How does a nanobody grip a surface made of a short helix and the exposed edge of a strand? The helix presents small, aromatic and charged side chains, while the strand offers backbone groups available for hydrogen bonding. That is the problem posed by this site on a Dabb family protein from Burkholderiaceae. All structures and binding effects described here are predictions, not measurements.

Target sequence: MYLHIVMMAFNKEISPSLRTQFEKWFQNTARDCDGVERFDFVDNQSRTSASYSHALVSVFSSKQALDAYRASAAHSKMMAELGYYIKEIAVLDTDLEQHCRL

Starting nanobody: QVQLVESGGGSVQAGGSLRLSCAASGYISSKAVMAWFRQAPGKGDERVAVINRSDSDANYADSVKGRFTISQDNAKNTVYLQMNSLKPEDTALYYCASWELLPTGKIEHNWGQGTQVTVSS

Backbone model:
């Protein structure tokens, strides 16, 4: 299992309608990709979240599945649309089996 | 460090056509996205068309689909908007924008000043 987390800081307030549009773009992207185990667009509820108000929390069956997702046409289209609203991202990619087996 | 300059605006009768250009000065990556927006009097901004420079994939607002076409000439760092079957409701200030994810994680945004399009009935 390979974890992919994208923390997002937006350049404007995210209205309920805009949030629904983002969820639609994310759902369309996930639908087109194999090996997606989890794919959630979530609010950051931390008091120390600074500018990172939202995140994509995703889990892929393998690194190869994540690489295929990033290379997909659906992903490229989603990033083109979403990037207009984003000021900055921070990304965590890690192998859960390497780090979570204590 | 990128400046976007629009041209090709003007007045036209309903049913007519115009072709807008957006020229980028300085470096703009093949990974950047470029878009046309419009602002009608008393209304907010509407994203009209978007093109991904890497593969020329394009998307349109429902209000212009089938009438407007976005295209690019990467050798000239220029994006075009072909506007056909123009309607009075297409009257707006048209401006282009670009954005790109940088290696730092920041997304760099650039905006043009716009070119006026006026469609008379």
């Amino acid at each position: 299992m390979y974890l992919h987390i994208v923390m997002m800081a937006f350049n404007k307030e995210i209205s309920p309608s805009l949030r629904t549009q983002f969820e639609k773009w994310f759902q369309n992207t996930a639908r087109d990709c194999d090996g997606v185990e989890r794919f959630d667009f979530v609010d950051n509820q931390s008091r120390t979240s600074a500018s990172y108000s939202h995140a994509l929390v995703s889990v892929f069956s393998s690194k190869q599945a994540l690489d295929a997702y990033r290379a997909s046409a659906a992903h490229s289209k989603m990033m083109a649309e979403l990037g207009y609203y984003i000021k900055e991202i921070a990304v965590l990619d890690t192998d859960l089996e390497q780090h979570c087996r204590l | 460090q990128v400046q976007l300059v629009e041209s090709g605006g003007g007045s036209v009768q309903a049913g007519g056509s115009l072709r807008l250009s957006c020229a980028a000065s300085g470096y703009i990556s093949s990974k950047a996205v470029m878009a046309w927006f419009r602002q009608a009097p008393g209304k907010g901004d509407e994203r009209v068309a978007v093109i991904n420079r890497s593969d020329s994939d394009a998307n349109y607002a429902d209000s212009v689909k089938g009438r407007f076409t976005i295209s690019q000439d990467n050798a000239k760092n220029t994006v075009y908007l072909q506007m056909n079957s123009l309607k009075p409701e297409d009257t707006a200030l048209y401006y282009c924008a670009s954005w790109e994810l940088l290696p730092t994680g920041k997304i760099e945004h650039n905006w043009g000043q716009g070119t006026q399009v006026t469609v008379s009935s």

Numbering runs sequentially along each chain, without an antibody scheme. The helical part of the site runs from target Ser76 to Tyr84, and the strand from Lys87 to Ile89. Every mutation is in the nanobody, and each design is compared with the parent, the best design so far.

## Position 50

What happens on changing Val50 to Ile, where the CDR2 valine only grazes target Glu81? Predicted binding is improved, and this becomes the parent. Isoleucine reaches target Ala80 and Glu81, so its extra carbon probably fills a gap. Nearby, binder Asp57 gains a salt bridge to target Lys77 as binder Asn59 loses its hydrogen bond there.

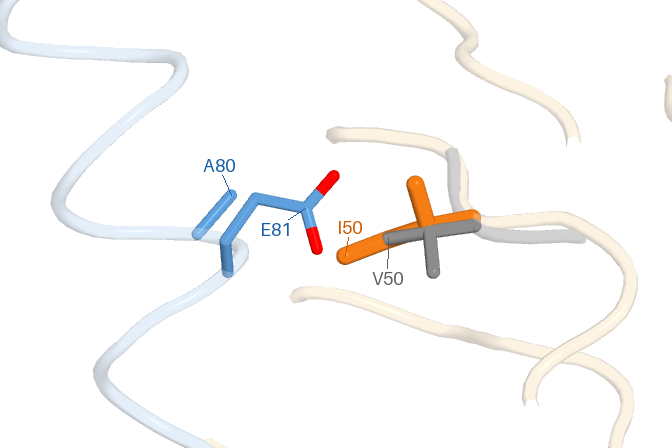
Val50 to Ile beside target Ala80 and Glu81, with the old side chain gray, the new one orange and target residues blue. Dashes in these pictures mark polar contacts in a single prediction; the text follows the consensus of the predictions, so the two can differ.

## Position 106

Can CDR3 take Lys106 to Pro, replacing a residue that rests against target Glu88? The design ranks far worse, with no reliable placement on the target. Proline removes a positive charge and constrains the backbone, which may disrupt the strand pairing on either side.

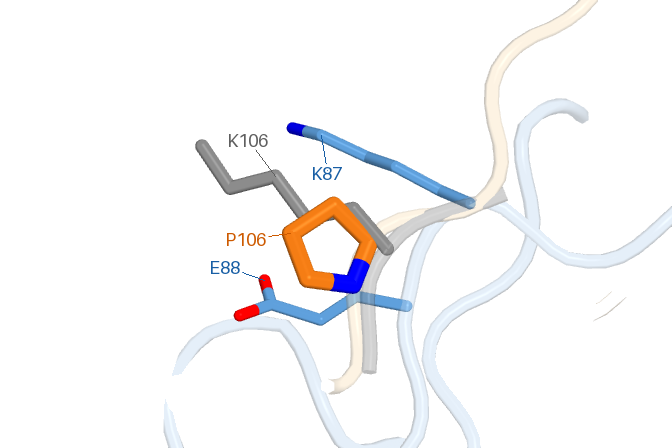
Lys106 to Pro near target Lys87 and Glu88.

## Positions 52 and 99

What about Asn52 to Leu with Trp99 to Phe? Asn52 hydrogen-bonds to target Ser76, while Trp99 bonds to the target's Ala80 backbone and lies against Gly83 and Tyr84. Predicted binding is sharply reduced. Both replacements touch the helix, but neither side chain can hydrogen-bond, a likely cost.

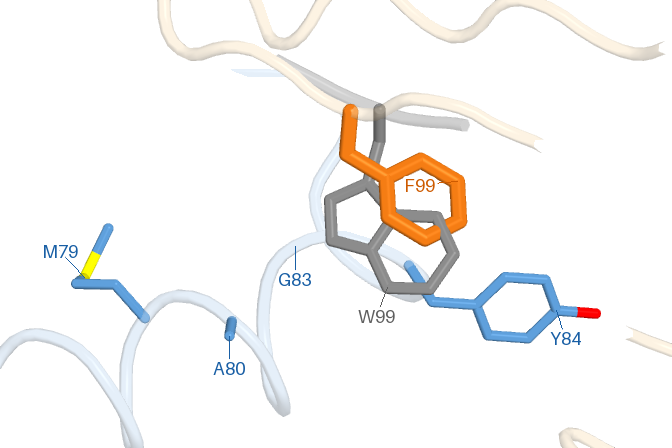
Trp99 to Phe near target Ala80, Gly83 and Tyr84.

## Positions 106 and 107

How do Lys106 to Arg and Ile107 to Val fare? Lys106 touches target Glu88; Ile107 touches target Gly83 and Ile86 and pairs with the Lys87 backbone. The design is superior by the score, and both mutations carry forward. Arginine still meets Glu88, and valine keeps the pairing while trading Gly83 for contact with Lys87. It may sit more comfortably, though neither mutation can be credited alone.

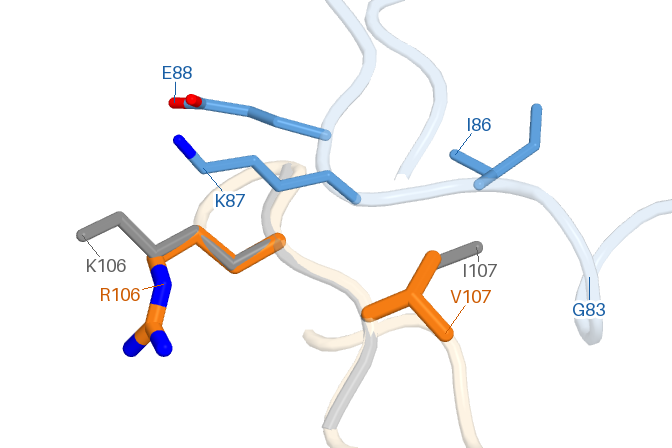
Ile107 to Val and Lys106 to Arg beside target Gly83, Ile86, Lys87 and Glu88.

## Positions 50 and 107

What follows from Ile50 to Val, at target Ala80, with Val107 to Leu, at target Ile86 and Lys87? The combination is computed to be highly unfavorable, and its binding pose is uncertain. It undoes the earlier gain at 50, and leucine may suit the strand less well.

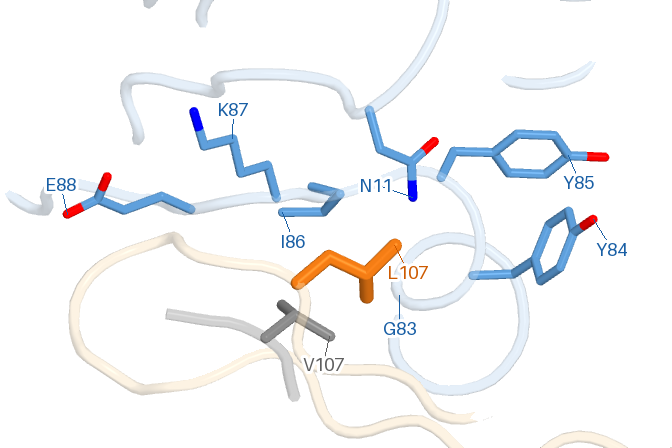
Val107 to Leu, overlaid on the earlier design's pose, near target Ile86, Lys87 and Glu88.

## Positions 99 and 107

Can Trp99 to Tyr, on the target helix, accompany Val107 to Ile, against the target strand? The design ranks worse. Tyrosine preserves the hydrogen bond to target Ala80, and isoleucine again reaches Gly83 in place of the Lys87 contact. The retained bond may explain why the loss is milder than in the Phe99 design, but the accompanying mutations differ.

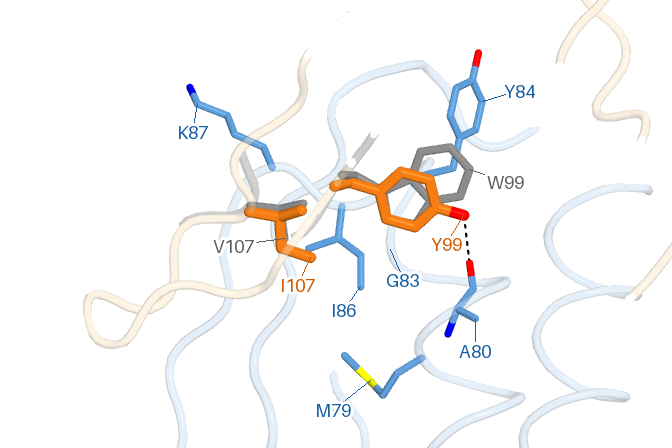
Trp99 to Tyr and Val107 to Ile near target Ala80, Gly83, Tyr84 and Ile86.

## Positions 57 and 107

What of Asp57 to Leu with Val107 to Lys? Asp57 now only skims target Lys77, while Val107 meets target Ile86 and Lys87. Predicted binding is greatly reduced. Leucine touches target Ala73 and Lys77, and lysine bonds to the target backbone at Gly83, Tyr84 and Ile86. Binder His109 loses its own bond to Ile86, so lysine may be competing with it while partly burying a charge.

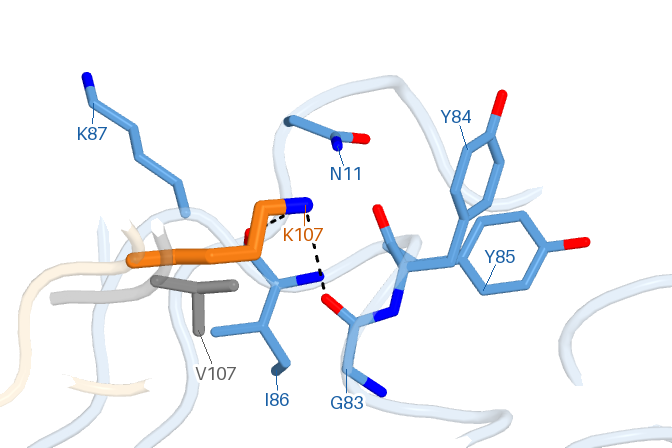
Val107 to Lys near target Gly83, Tyr84, Ile86 and Lys87.

## Position 105

What does Gly105 to Glu do where the binder backbone pairs with target Ile89? The result is far inferior by the score. The pairing survives, glutamate touches Ile89, and binder Arg106 gains a salt bridge to target Glu88, though binder Ile50 leaves target Ala80. The loop may need glycine's flexibility, or a charge may sit poorly against Ile89.

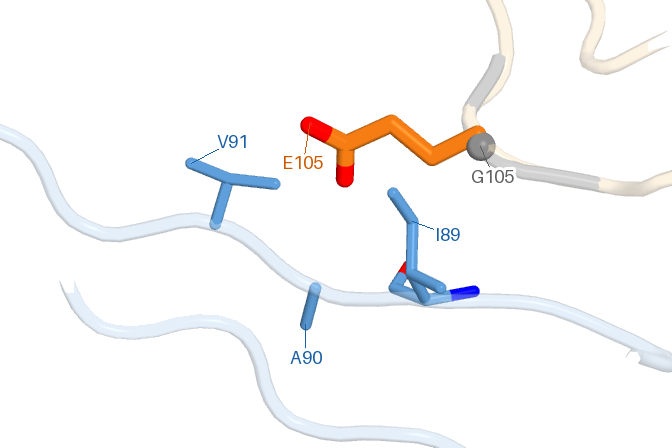
Gly105 to Glu beside target Ile89, Ala90 and Val91.

## Positions 105 and 107

How about Gly105 to His and Val107 to Leu, at the residues pairing with target Ile89 and Lys87? This ranks much worse. Both pairings persist and histidine touches Ile89, but binder His109 shifts its backbone partner from target Ile86 to Tyr84. Added bulk may be displacing the loop.

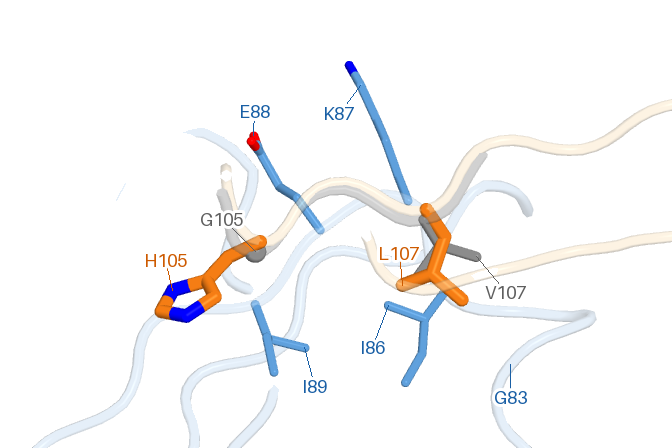
Gly105 to His and Val107 to Leu along target Ile86 to Ile89.

## Positions 105 and 109

What if Gly105 to Met, opposite target Ile89, joins His109 to Val? His109 lies against target Tyr84 and hydrogen-bonds to Asn11 and the Ile86 backbone. The pair is computed to be strongly unfavorable. Methionine touches Ile89, and valine keeps Tyr84 but forfeits histidine's bonds. Acidic, aromatic and nonpolar replacements at 105 have all accompanied large losses, suggesting that glycine itself matters.

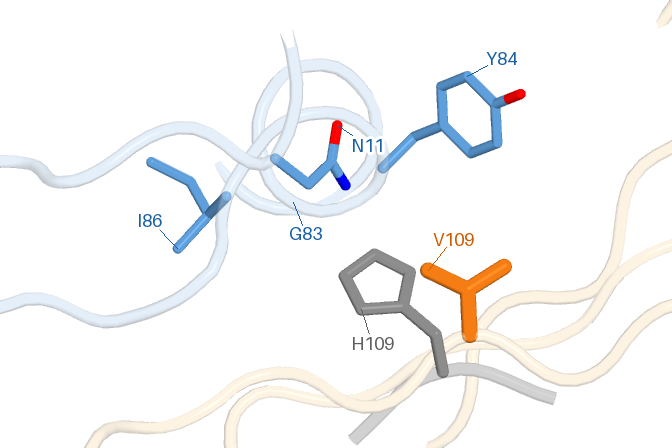
His109 to Val near target Asn11, Tyr84 and Ile86.

## Positions 33 and 50

How does the interface respond to Val33 to Leu and Ile50 to Ser, both at target Ala80? Predicted binding is markedly reduced. The CDR1 leucine still touches Ala80, but serine makes no lasting contact, probably leaving a gap.

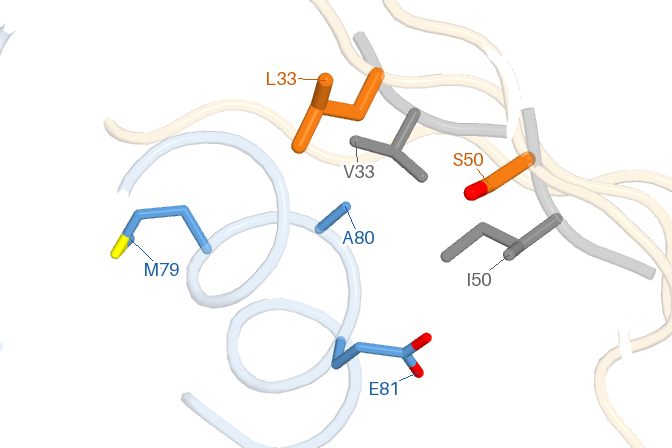
Val33 to Leu and Ile50 to Ser near target Ala80 and Glu81.

## Positions 33 and 107

And Val33 to Leu, at target Ala80, with Val107 to Ile, at target Ile86 and Lys87? The design is far inferior by the score. Leucine keeps Ala80 and isoleucine reaches target Gly83, while binder Asn52 loses its bond to target Ser76. Extra bulk could be nudging the helix away.

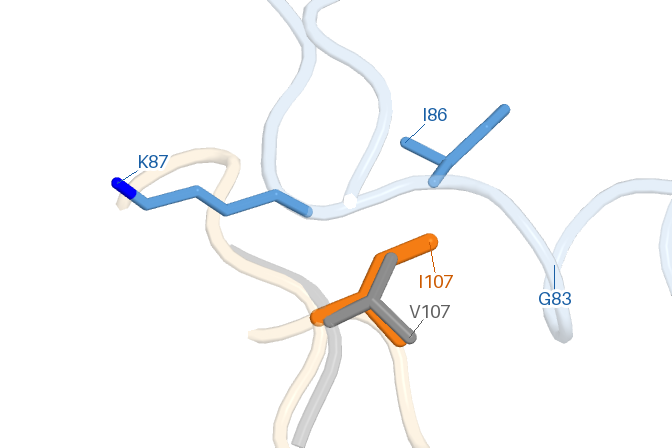
Val107 to Ile beside target Gly83, Ile86 and Lys87.

## Positions 99 and 109

Can the large ring move, through Trp99 to Ala and His109 to Trp? Both original residues touch target Tyr84 and bond to the target backbone. The design ranks far worse and yields no trustworthy pose. Alanine probably leaves a cavity that tryptophan at 109 cannot fill.

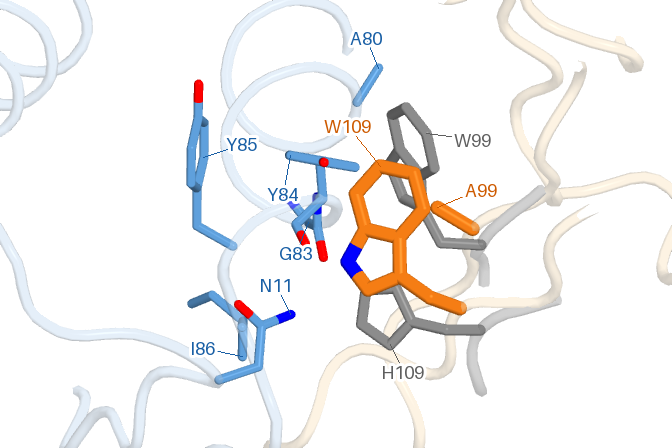
Trp99 to Ala and His109 to Trp, overlaid on the earlier design's pose, near target Ala80, Tyr84 and Ile86.

## Positions 50 and 99

What comes of Ile50 to Tyr, at target Ala80, with Trp99 to Leu, which spans target Ala80, Gly83 and Tyr84? The change is computed to be very unfavorable. Tyrosine touches Ala80 and Glu81, but leucine retains only Gly83. Binder Arg47 picks up a bond to the Ala80 backbone, apparently too little compensation for the missing ring.

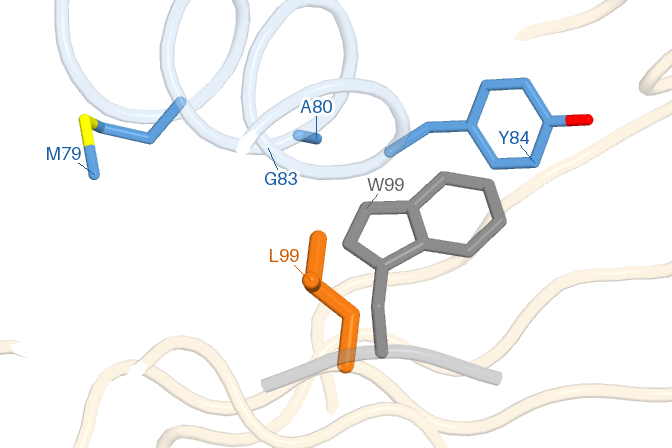
Trp99 to Leu near target Ala80, Gly83 and Tyr84.

## Position 50 again

With target Glu81 nearby, how does Ile50 to Lys fare at the Ala80 contact? Predicted binding is reduced. Lysine touches Glu81 without forming a salt bridge and leaves Ala80, while binder Asn52 loses target Ser76. A compact nonpolar side chain seems to fit better.

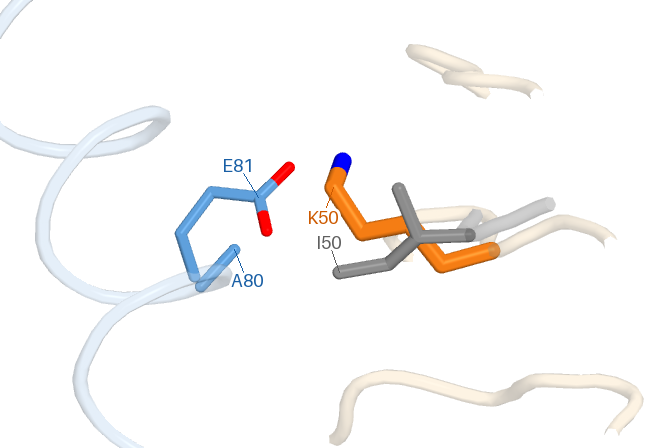
Ile50 to Lys beside target Ala80 and Glu81.

## Positions 34 and 101

What about Met34 to Val with Leu101 to Phe? Met34 has no persistent target contact, and Leu101 touches only target Ile89. The design ranks better and becomes the parent. Phenylalanine reaches target Met79, Gly83, Ile86 and Ile89, although binder Ile50 loses Ala80. A ring bridging helix and strand is a plausible cause, but Val34, still off the interface, could contribute indirectly.

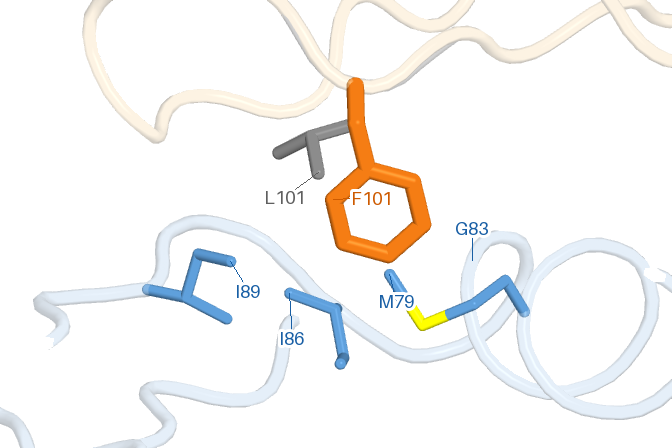
Leu101 to Phe among target Met79, Gly83, Ile86 and Ile89.

## Position 52

Does Asn52 to Glu matter at the hydrogen bond to target Ser76? Predicted binding is essentially unchanged, and the parent stays. Glutamate keeps the bond and also touches target Ala80, suggesting that either polar side chain can serve.

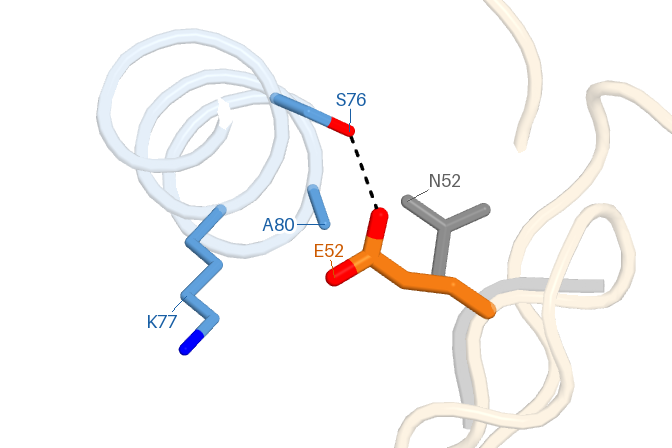
Asn52 to Glu near target Ser76, Lys77 and Ala80.

## What this target wants

The best design carries Met34 to Val, Val50 to Ile, Leu101 to Phe, Lys106 to Arg and Ile107 to Val. It ranks far better than the start, and its interface is predicted with confidence.

Final nanobody: QVQLVESGGGSVQAGGSLRLSCAASGYISSKAVVAWFRQAPGKGDERVAIINRSDSDANYADSVKGRFTISQDNAKNTVYLQMNSLKPEDTALYYCASWEFLPTGRVEHNWGQGTQVTVSS

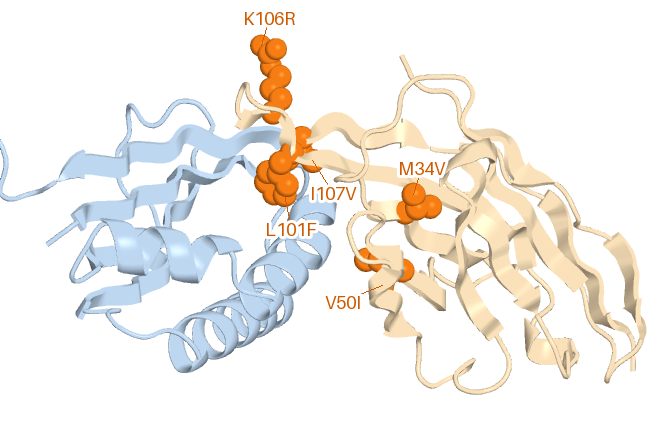
The final complex, with the target pale blue, the binder pale orange and side chains that differ from the start as orange spheres.

Along the helix, the predictions favor binder Trp99, which combines a broad ring with a hydrogen bond to the target's Ala80 backbone. They also favor compact nonpolar residues at 33 and 50, and a polar partner for target Ser76 at 52. Binder Phe37, His109 and Trp111 surround target Tyr84, with His109 also bonding to the target backbone, and binder Arg47 forms a salt bridge with target Glu81. The two framework aromatics and Arg47 were never varied.

Toward the strand, the predictions favor Phe101 in the nonpolar patch around target Met79 and Ile89, and backbone pairing through Gly105 and Val107, with Arg106 beside target Glu88. They disfavor proline at 106, lysine at 50 and the side chains tried at 105. Designs with a smaller residue at 99 or a larger one at 33 or 107 also rank worse, though that evidence comes from paired mutations.